Mutations in a Minibinder for a DUF4442 Domain-Containing Protein

The target is a DUF4442 domain-containing protein from Bacteroidota. All the structures here are computed models, and every effect on binding is likewise a calculated judgment, drawn from how a structure prediction model rated the interface, not a laboratory measurement.

Target sequence: MSKELRQANWQLLLFGLFKIPLIGFCRPKIIELTEDKIVVRIRLRRRTKNHLNSLYFGAFAIGADLSGGFHAFWLGKKEKRNISLAFKSLQADFLKRAEDDVYFVSEAGKSIREMFDKSVETGERQTENIPISAFTGYPNNSEKVADFLIGLSIKDKGRT

Starting binder, the first template: GRKFRVRIIITLGSDGDLVIKARVYDDDGNELLDVVFRMRPDDEDPDEAVRRFRALEARVRDRVLEHADDDDEVDLEIELVLN

The predicted pose of the binder on its target:
């Protein structure tokens, strides 16, 4: 695991312990993290499963929300920006039951960075729908189980 | 009893270690204790990471209790500072 990935996972762990305990309860882990892409895993465990031995609806929402939000947070920190994040909406299509660990894939890094720039240019909050796909068996035996659109809202208050 | 304030500052080192500095203050603002801990993750398992962090909190609490009388209260006020 790279040093950047290890540091990001410590940030996520501490965030889940001290800021949003519900996120921490799901024990999310960042598997991949680049300027363009993030992959977050939520394991199928007693704490995250429903009554059908599948990933609980709420854990899906947390994984999707976290994937977009943490990526934006991380990019903002990396570029030394003072950003404000909020979520406007969540849309989900559940395609199959997730009877194994779930990986949330977001490839929105370029869009997020463009939102930062536009927010600075206009002085206004920018909102975009961020697509996130969820898979079991990622990456070697991937099966898509859900698609999400997350309304991510960003204001960039300038460099710190 | 007296109330102790503990400020815990967590810094992410460039080498991937957590550097945890705990400072303990009494009611008058006097610094009683300044301790530094380092955590290197050997395990990528979030459950193990949580267990290790909780053990660290317990160690901080134990160090503070060494300065407390029987009727004192210990209240941990954690301030998270990420680099």
């Amino acid at each position: 695991m790279s040093k950047e990935l290890r540091q990001a996972n410590w940030q996520l762990l501490l965030f889940g312990l001290f800021k949003i305990p519900l996120i921490g309860f799901c024990r999310p882990k960042i598997i991949e993290l680049t300027e363009d892409k993030i992959v977050v895993r939520i394991r199928l465990r007693r704490r995250t499963k429903n009554h059908l031995n599948s990933l609980y609806f709420g854990a899906f929402a947390i994984g999707a929300d976290l994937s977009g939000g943490f990526h934006a947070f991380w990019l903002g920190k990396k570029e030394k920006r003072n950003i404000s994040l909020a979520f406007k909406s969540l849309q989900a299509d559940f395609l199959k039951r997730a009877e194994d660990d779930v990986y949330f894939v977001s490839e929105a890094g370029k869009s997020i960075r463009e939102m930062f720039d536009k927010s600075v240019e206009t002085g206004e909050r920018q909102t975009e729908n961020i697509p996130i796909s969820a898979f079991t068996g990622y990456p070697n035996n991937s099966e898509k189980v859900a698609d999400f659109l997350i309304g991510l809202s960003i204001k960039d208050k300038g460099r710190t | 009893g007296r109330k102790f304030r503990v400020r815990i500052i967590i810094t992410l080192g460039s080498d991937g270690d957590l550097v945890i500095k705990a400072r303990v203050y009494d009611d008058d603002g006097n610094e009683l204790l300044d301790v530094v801990f380092r955590m290197r993750p050997d395990d990528e398992d979030p459950d193990e990471a949580v267990r290790r962090f909780r053990a660290l909190e317990a160690r901080v609490r134990d160090r503070v209790l060494e300065h407390a009388d029987d009727d004192d209260e210990v209240d941990l006020e954690i301030e998270l500072v990420l680099n």

1. Step 1 makes two conservative mutations in the binder, D47→E in helix 1 and I78→V in strand 4. The first lengthens an acidic side chain and keeps its charge; the second trims a greasy one. The template has no reliably placed complex, so the contacts of D47 and I78 are unknown. The D47→E, I78→V variant shows reduced predicted binding to the target, and the template stays as it was. The variant has no dependable pose either, so the contacts cannot explain the result.

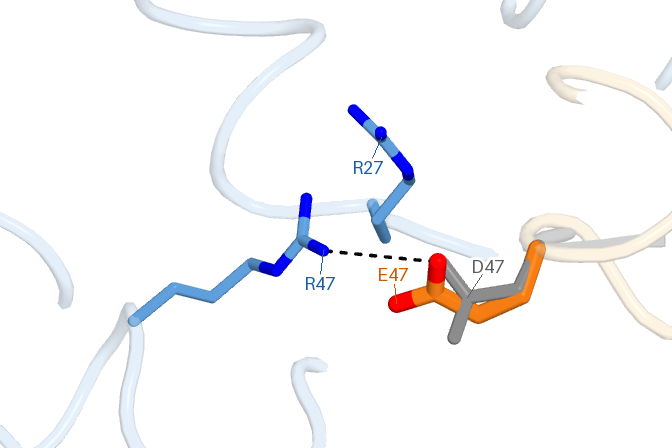
Close-up of D47→E with target residues R27 and R47; the old side chain is gray, the new one orange and the target's residues blue. Dashes in these pictures mark polar contacts in a single prediction; the discussion ignores those that don't recur across predictions.

2. Step 2 mutates three binder positions: L18→V in strand 2, E44→R in a loop and R54→V in helix 1. L18→V shortens a hydrophobic side chain, E44→R reverses a charge, and R54→V removes one. What the old residues touch is still unknown. What is modeled in this case is the triple mutant, and it is predicted to impair binding to the target. The template is kept. No trustworthy pose emerges, but a new positive charge at position 44 may suit a target rich in arginine and lysine poorly.

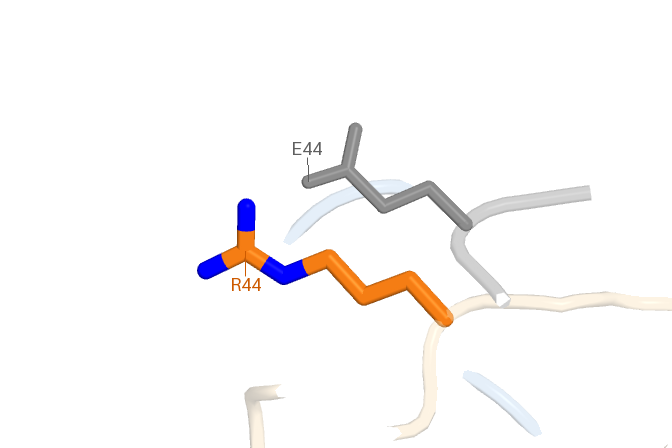
Close-up of E44→R, with the old binder laid onto the new pose; no target residue is close enough to be drawn.

3. Step 3 pairs D15→H, in a binder loop, with L80→M in strand 4. The first replaces an acid with an aromatic ring that is at most weakly positive; the second swaps one hydrophobic side chain for a more flexible one. The old contacts remain unresolved. The predicted interaction made by the D15→H, L80→M variant keeps the strength of the template, which is not replaced. In the variant's model, M80 rests against the target's L14 and F18, while H15 has no lasting contact. The likely reading is that methionine still supplies the greasy surface this spot can use.

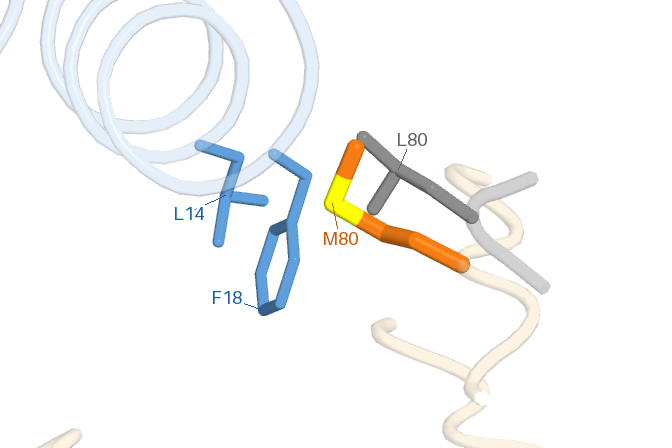
Close-up of L80→M with target residues L14 and F18.

4. Step 4 changes two positions in the binder's helix 1, P46→D and E57→Y. One brings in a negative charge in place of a rigid proline; the other trades a negative charge for a large aromatic ring. Neither old residue has a known contact. Once P46→D and E57→Y are in the sequence, predicted affinity is higher, and this double mutant becomes the template. D46 now lies against the target's L13 and forms a salt bridge with its K29, whereas Y57 makes no steady contact. The opposite charges of D46 and K29 plausibly help, although the two mutations are not tested apart.

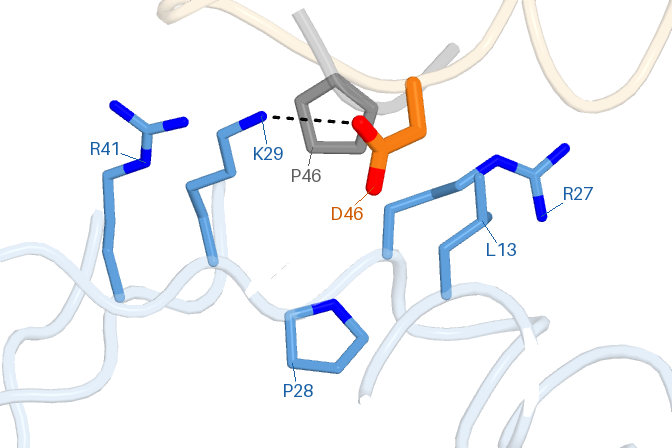
Close-up of P46→D with target residues L13, R27, P28, K29 and R41.

5. Step 5 combines D15→Q and E44→D, both in binder loops, with F53→M in helix 1. In the template, the backbone of D15 hydrogen-bonds to the target's R6. E44 makes backbone hydrogen bonds to R41 and R43 and a salt bridge with R43, and F53 sits against L14, L17 and F18. The D15→Q, E44→D, F53→M variant shows reduced predicted binding to the target, so the template stands. Its model gives no reliable contacts. Aspartate keeps the charge at position 44 but is shorter than glutamate, and may reach R43 less well; the other two mutations could matter just as much.

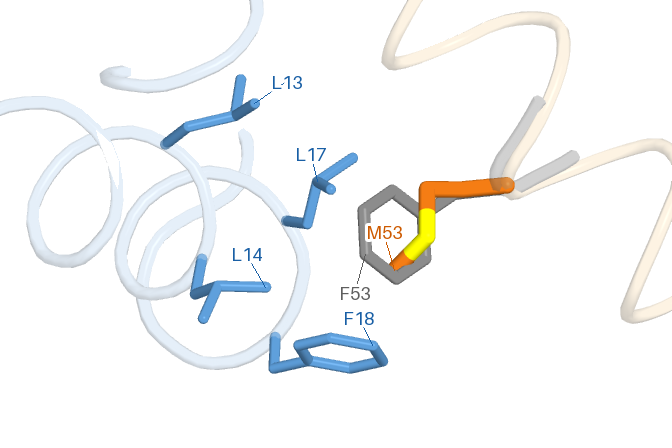
Close-up of F53→M with target residues L13, L14, L17 and F18.

6. Step 6 joins V50→K in helix 1 with I78→V in strand 4. In the template, V50 of the binder lies against the target's R27, and I78 against its F18. What is modeled in this case is V50→K with I78→V, and it is predicted to impair binding to the target severely. The template does not change. The variant loses its well-defined pose. A likely reason is that lysine brings a positive charge toward R27, which is also positive.

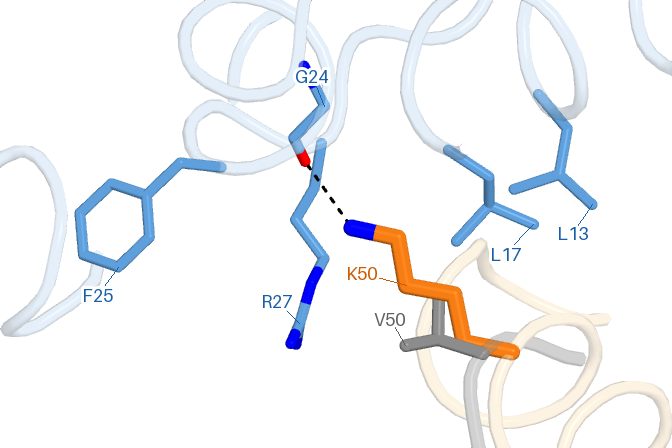
Close-up of V50→K with target residues L13, L17, G24, F25 and R27.

7. Step 7 alters two neighbors in helix 1, D46→V and D47→Q, removing both negative charges. In the template, D46 touches the target's L13 and pairs with K29, while D47 forms salt bridges with R27 and R47. The predicted interaction made by the D46→V, D47→Q variant loses a great deal of strength against the template, which is retained. No confident arrangement is left to inspect. The loss fits the chemistry: neither valine nor glutamine carries the charge needed for a salt bridge with lysine or arginine.

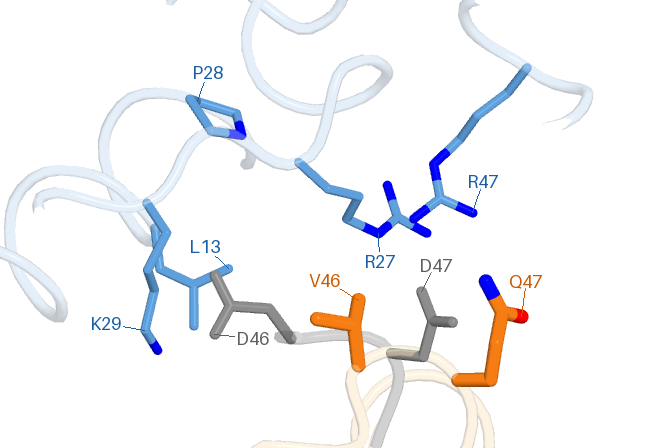
Close-up of D46→V and D47→Q, with the variant laid onto the earlier design's pose, and target residues L13, R27, P28, K29 and R47.

8. Step 8 puts large aromatic side chains at two binder positions, L18→W in strand 2 and D46→Y in helix 1. L18 rests on the target's W10 in the template, and D46 has its contact with L13 and its salt bridge with K29. Once L18→W and D46→Y are in the sequence, predicted affinity is lower, and the template carries on unchanged. The new side chains have no dependable placement. Tyrosine cannot replace the charge that D46 offers K29, which may be part of the cause, but the bulk of W18 is not tested separately.

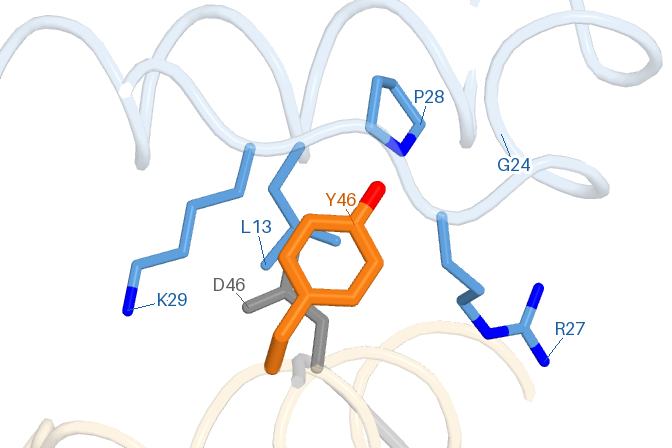
Close-up of D46→Y with target residues L13, G24, R27, P28 and K29.

9. Step 9 makes L18→V and I20→A in strand 2, together with D47→E in helix 1. In the template, L18 touches the target's W10, I20 has no steady contact, and D47 bridges to R27 and R47. The L18→V, I20→A, D47→E variant shows greatly improved predicted binding to the target and becomes the new template. V18 still meets W10, A20 remains without a contact, and E47 keeps the salt bridge with R27 but not the one with R47. The whole pose shifts. I8 now reaches F18, D43 gains a salt bridge with R6, and the G16 backbone hydrogen bond moves from W10 to R6. Contacts from P41 to R6 and from the D42 backbone to K29 disappear. The new charge pair at D43 may contribute, but no single mutation can be credited.

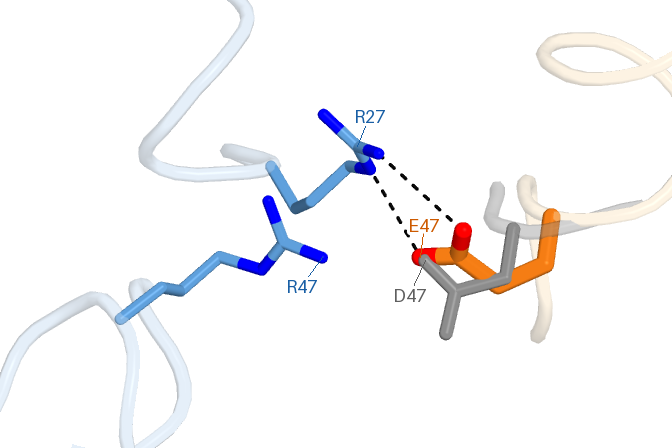
Close-up of D47→E with target residues R27 and R47.

10. Step 10 tries F53→L in helix 1 and I78→V in strand 4. F53 of the template spreads over the target's W10, L14, L17 and F18, and I78 lies against F18. What is modeled in this case is F53→L with I78→V, and it is predicted to enhance binding to the target. The pair is carried forward in a new template. Yet L53 touches only L17, and V78 trades its side-chain contact for a backbone hydrogen bond to K19. The D17 backbone gains a hydrogen bond to R6, while D43 loses its salt bridge there. The contacts do not explain the gain.

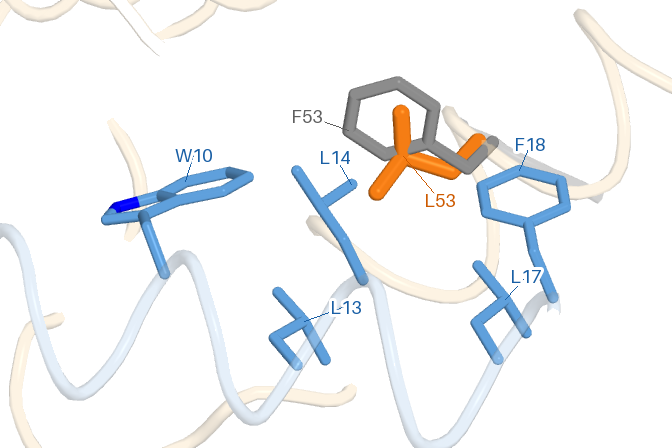
Close-up of F53→L with target residues W10, L13, L14, L17 and F18.

11. Step 11 mutates I8→N in strand 1, A49→R in helix 1 and L82→T in strand 4. In the template, I8 sits against the target's F18, A49 against W10, and L82 against Q7, W10 and Q11. The predicted interaction made by the I8→N, A49→R, L82→T variant loses much of its strength against the template, which remains in place. The model no longer settles on a clear pose. Polar asparagine is probably a poor partner for F18, though the three mutations cannot be separated.

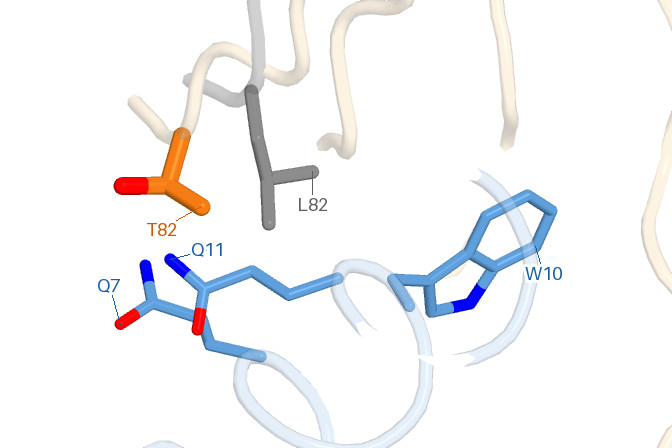
Close-up of L82→T, with the variant laid onto the earlier design's pose, and target residues Q7, W10 and Q11.

12. Step 12 pairs E47→Q in helix 1 with L80→F in strand 4. E47 of the template forms salt bridges with the target's R27 and R47, and L80 lies against L14, F18 and K19. Once E47→Q and L80→F are in the sequence, predicted affinity is lower, and the template is left alone. Q47 has no steady contact. F80 meets L14, F15 and K19 but leaves F18, and E44 loses a salt bridge with R41. Glutamine is neutral, so the lost charge pairing at position 47 is a reasonable suspect.

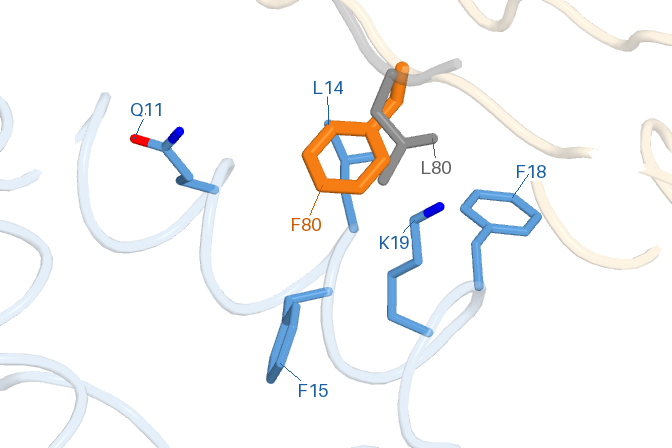
Close-up of L80→F with target residues Q11, L14, F15, F18 and K19.

13. Step 13 changes V36→G and F37→Q in strand 3, and L82→Q in strand 4. Neither V36 nor F37 has a steady contact in the template, whereas L82 touches the target's Q7, W10 and Q11. The V36→G, F37→Q, L82→Q variant shows improved predicted binding to the target and becomes the template. G36 and Q37 still touch nothing steadily, and Q82 keeps only Q7. Elsewhere, D43 regains its salt bridge with R6, and V78 settles against L14 and F18. Backbone hydrogen bonds from G13 and D17 to R6 are lost, as is M39's contact with W10. The restored charge pair may help, but the cause is not isolated.

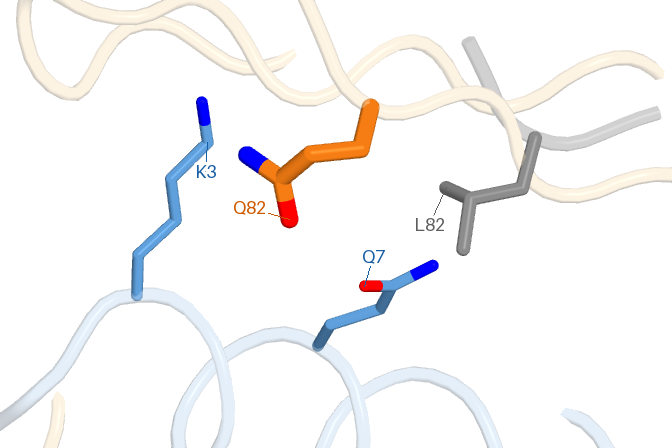
Close-up of L82→Q, with the old binder laid onto the new pose, and target residues K3 and Q7.

14. Step 14 makes V24→G in strand 2 and D42→A in a loop. Neither binder residue has a steady contact in the template. What is modeled in this case is V24→G with D42→A, and it is predicted to impair binding to the target strongly. The template is unchanged. G24 gains nothing, and A42 only grazes the target's R6. The neighbor D43 loses both its contact with M1 and its salt bridge with R6, P41 leaves W10, and M39 takes up contact with W10. The missing D43 salt bridge is a plausible part of the loss.

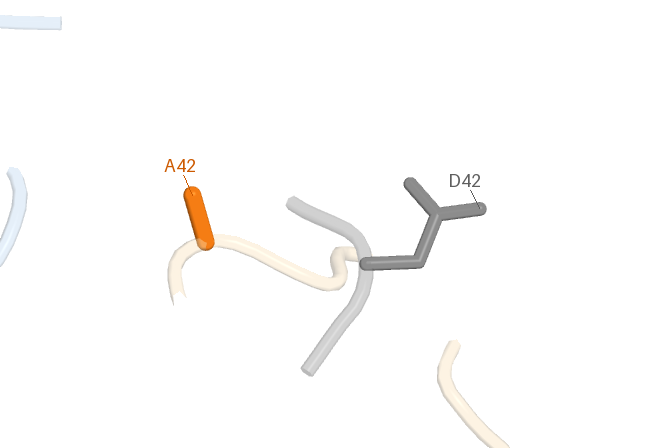
Close-up of D42→A, with the old binder laid onto the new pose; no target residue is close enough to be drawn.

15. Step 15 places G1→H at the binder's first residue and P41→V in a loop. G1 has no steady contact in the template, while P41 rests on the target's W10. The predicted interaction made by the G1→H, P41→V variant loses much of its strength against the template, which is kept. H1 still touches nothing steadily, and V41 stays on W10, so the mutated positions do not explain the drop. The changes lie elsewhere: D46 exchanges K29 for R27 and leaves L13, L12 loses Q7, and R54 moves against L17.

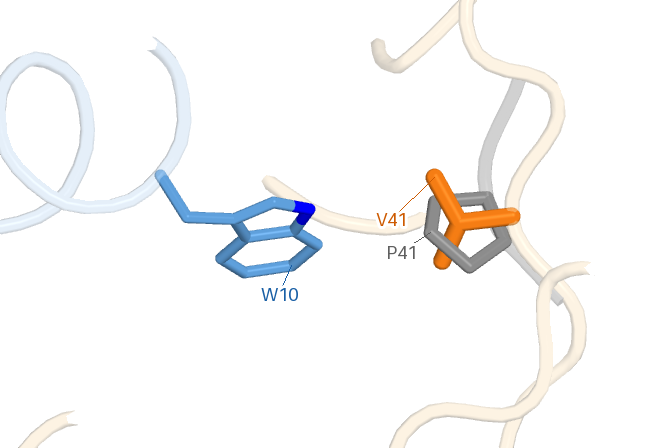
Close-up of P41→V with target residue W10.

16. Step 16 combines I10→V in strand 1, D43→A in a loop and V50→K in helix 1. In the template, I10 touches the target's W10 and L14. D43 touches M1, forms a salt bridge with R6 and makes a backbone hydrogen bond to K29, and V50 lies against R27. Once all three mutations are in the sequence, predicted affinity is much lower, and the template holds. V10 keeps W10 but not L14, A43 has no steady contact, and K50 lies against L13. E44 and D46 also lose their salt bridges with R43 and K29. Alanine has no charge to offer R6, a likely contributor among several.

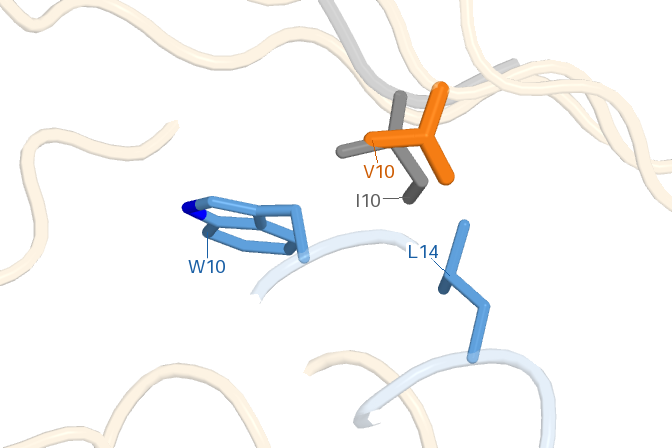
Close-up of I10→V with target residues W10 and L14.

The best design overall is the variant from step 13, predicted to bind far better than the starting binder. It carries P46→D, E57→Y, L18→V, I20→A, D47→E, F53→L, I78→V, V36→G, F37→Q and L82→Q.

Final binder sequence: GRKFRVRIIITLGSDGDVVAKARVYDDDGNELLDVGQRMRPDDEDDEEAVRRLRALYARVRDRVLEHADDDDEVDLEVELVQN

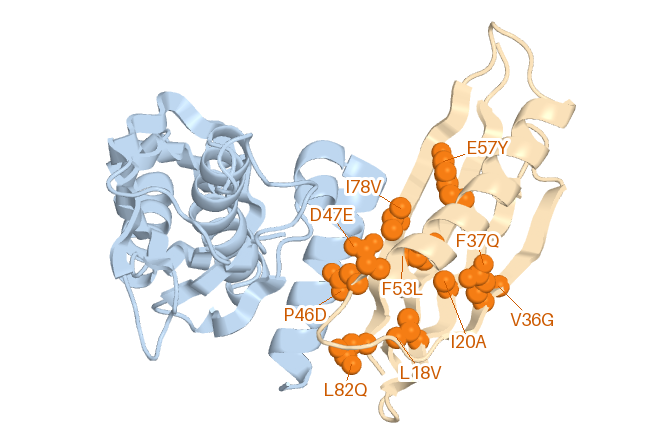
The whole final complex, with the target in pale blue, the binder in pale orange and the side chains that differ from the start as orange spheres.

What this target wants from a binder

The predictions favor acidic side chains facing the target's basic residues. In the final model, D43 pairs with R6, E44 with R41 and R43, D46 with K29, and E47 with R27 and R47. Every variant that removes the charge at 43, 46 or 47 is predicted to do worse, though always alongside other mutations. At 44, both a reversed charge and a shorter acid appear in weaker variants. At 47, either acid can make a salt bridge.

The second need is a hydrophobic surface for the target's W10, L14, L17 and F18. I8, I10, L12, V18, P41, A49, L53, Y57, V78 and L80 supply it. Moderate size seems sufficient: valine at 18 and leucine at 53 both belong to improved combinations, and methionine at 80 is predicted to be neutral together with D15→H. More contacts do not guarantee a better prediction, since F53→L touches fewer residues within a pair that gains. Position 82, at the edge of this surface, accepts glutamine in the best design.

The predictions advise against new positive charge near the arginines. V50→K appears in two strongly weakened variants, and A49→R in another, never alone. The final design still has R54 close to the target's R27, a like-charge pairing that remains a possible weakness; the only variant to remove it also changes two other positions. Finally, residues without direct contacts deserve care: the step that mutates V24 and D42 is predicted to cost a great deal, perhaps by disturbing neighbors that do touch the target.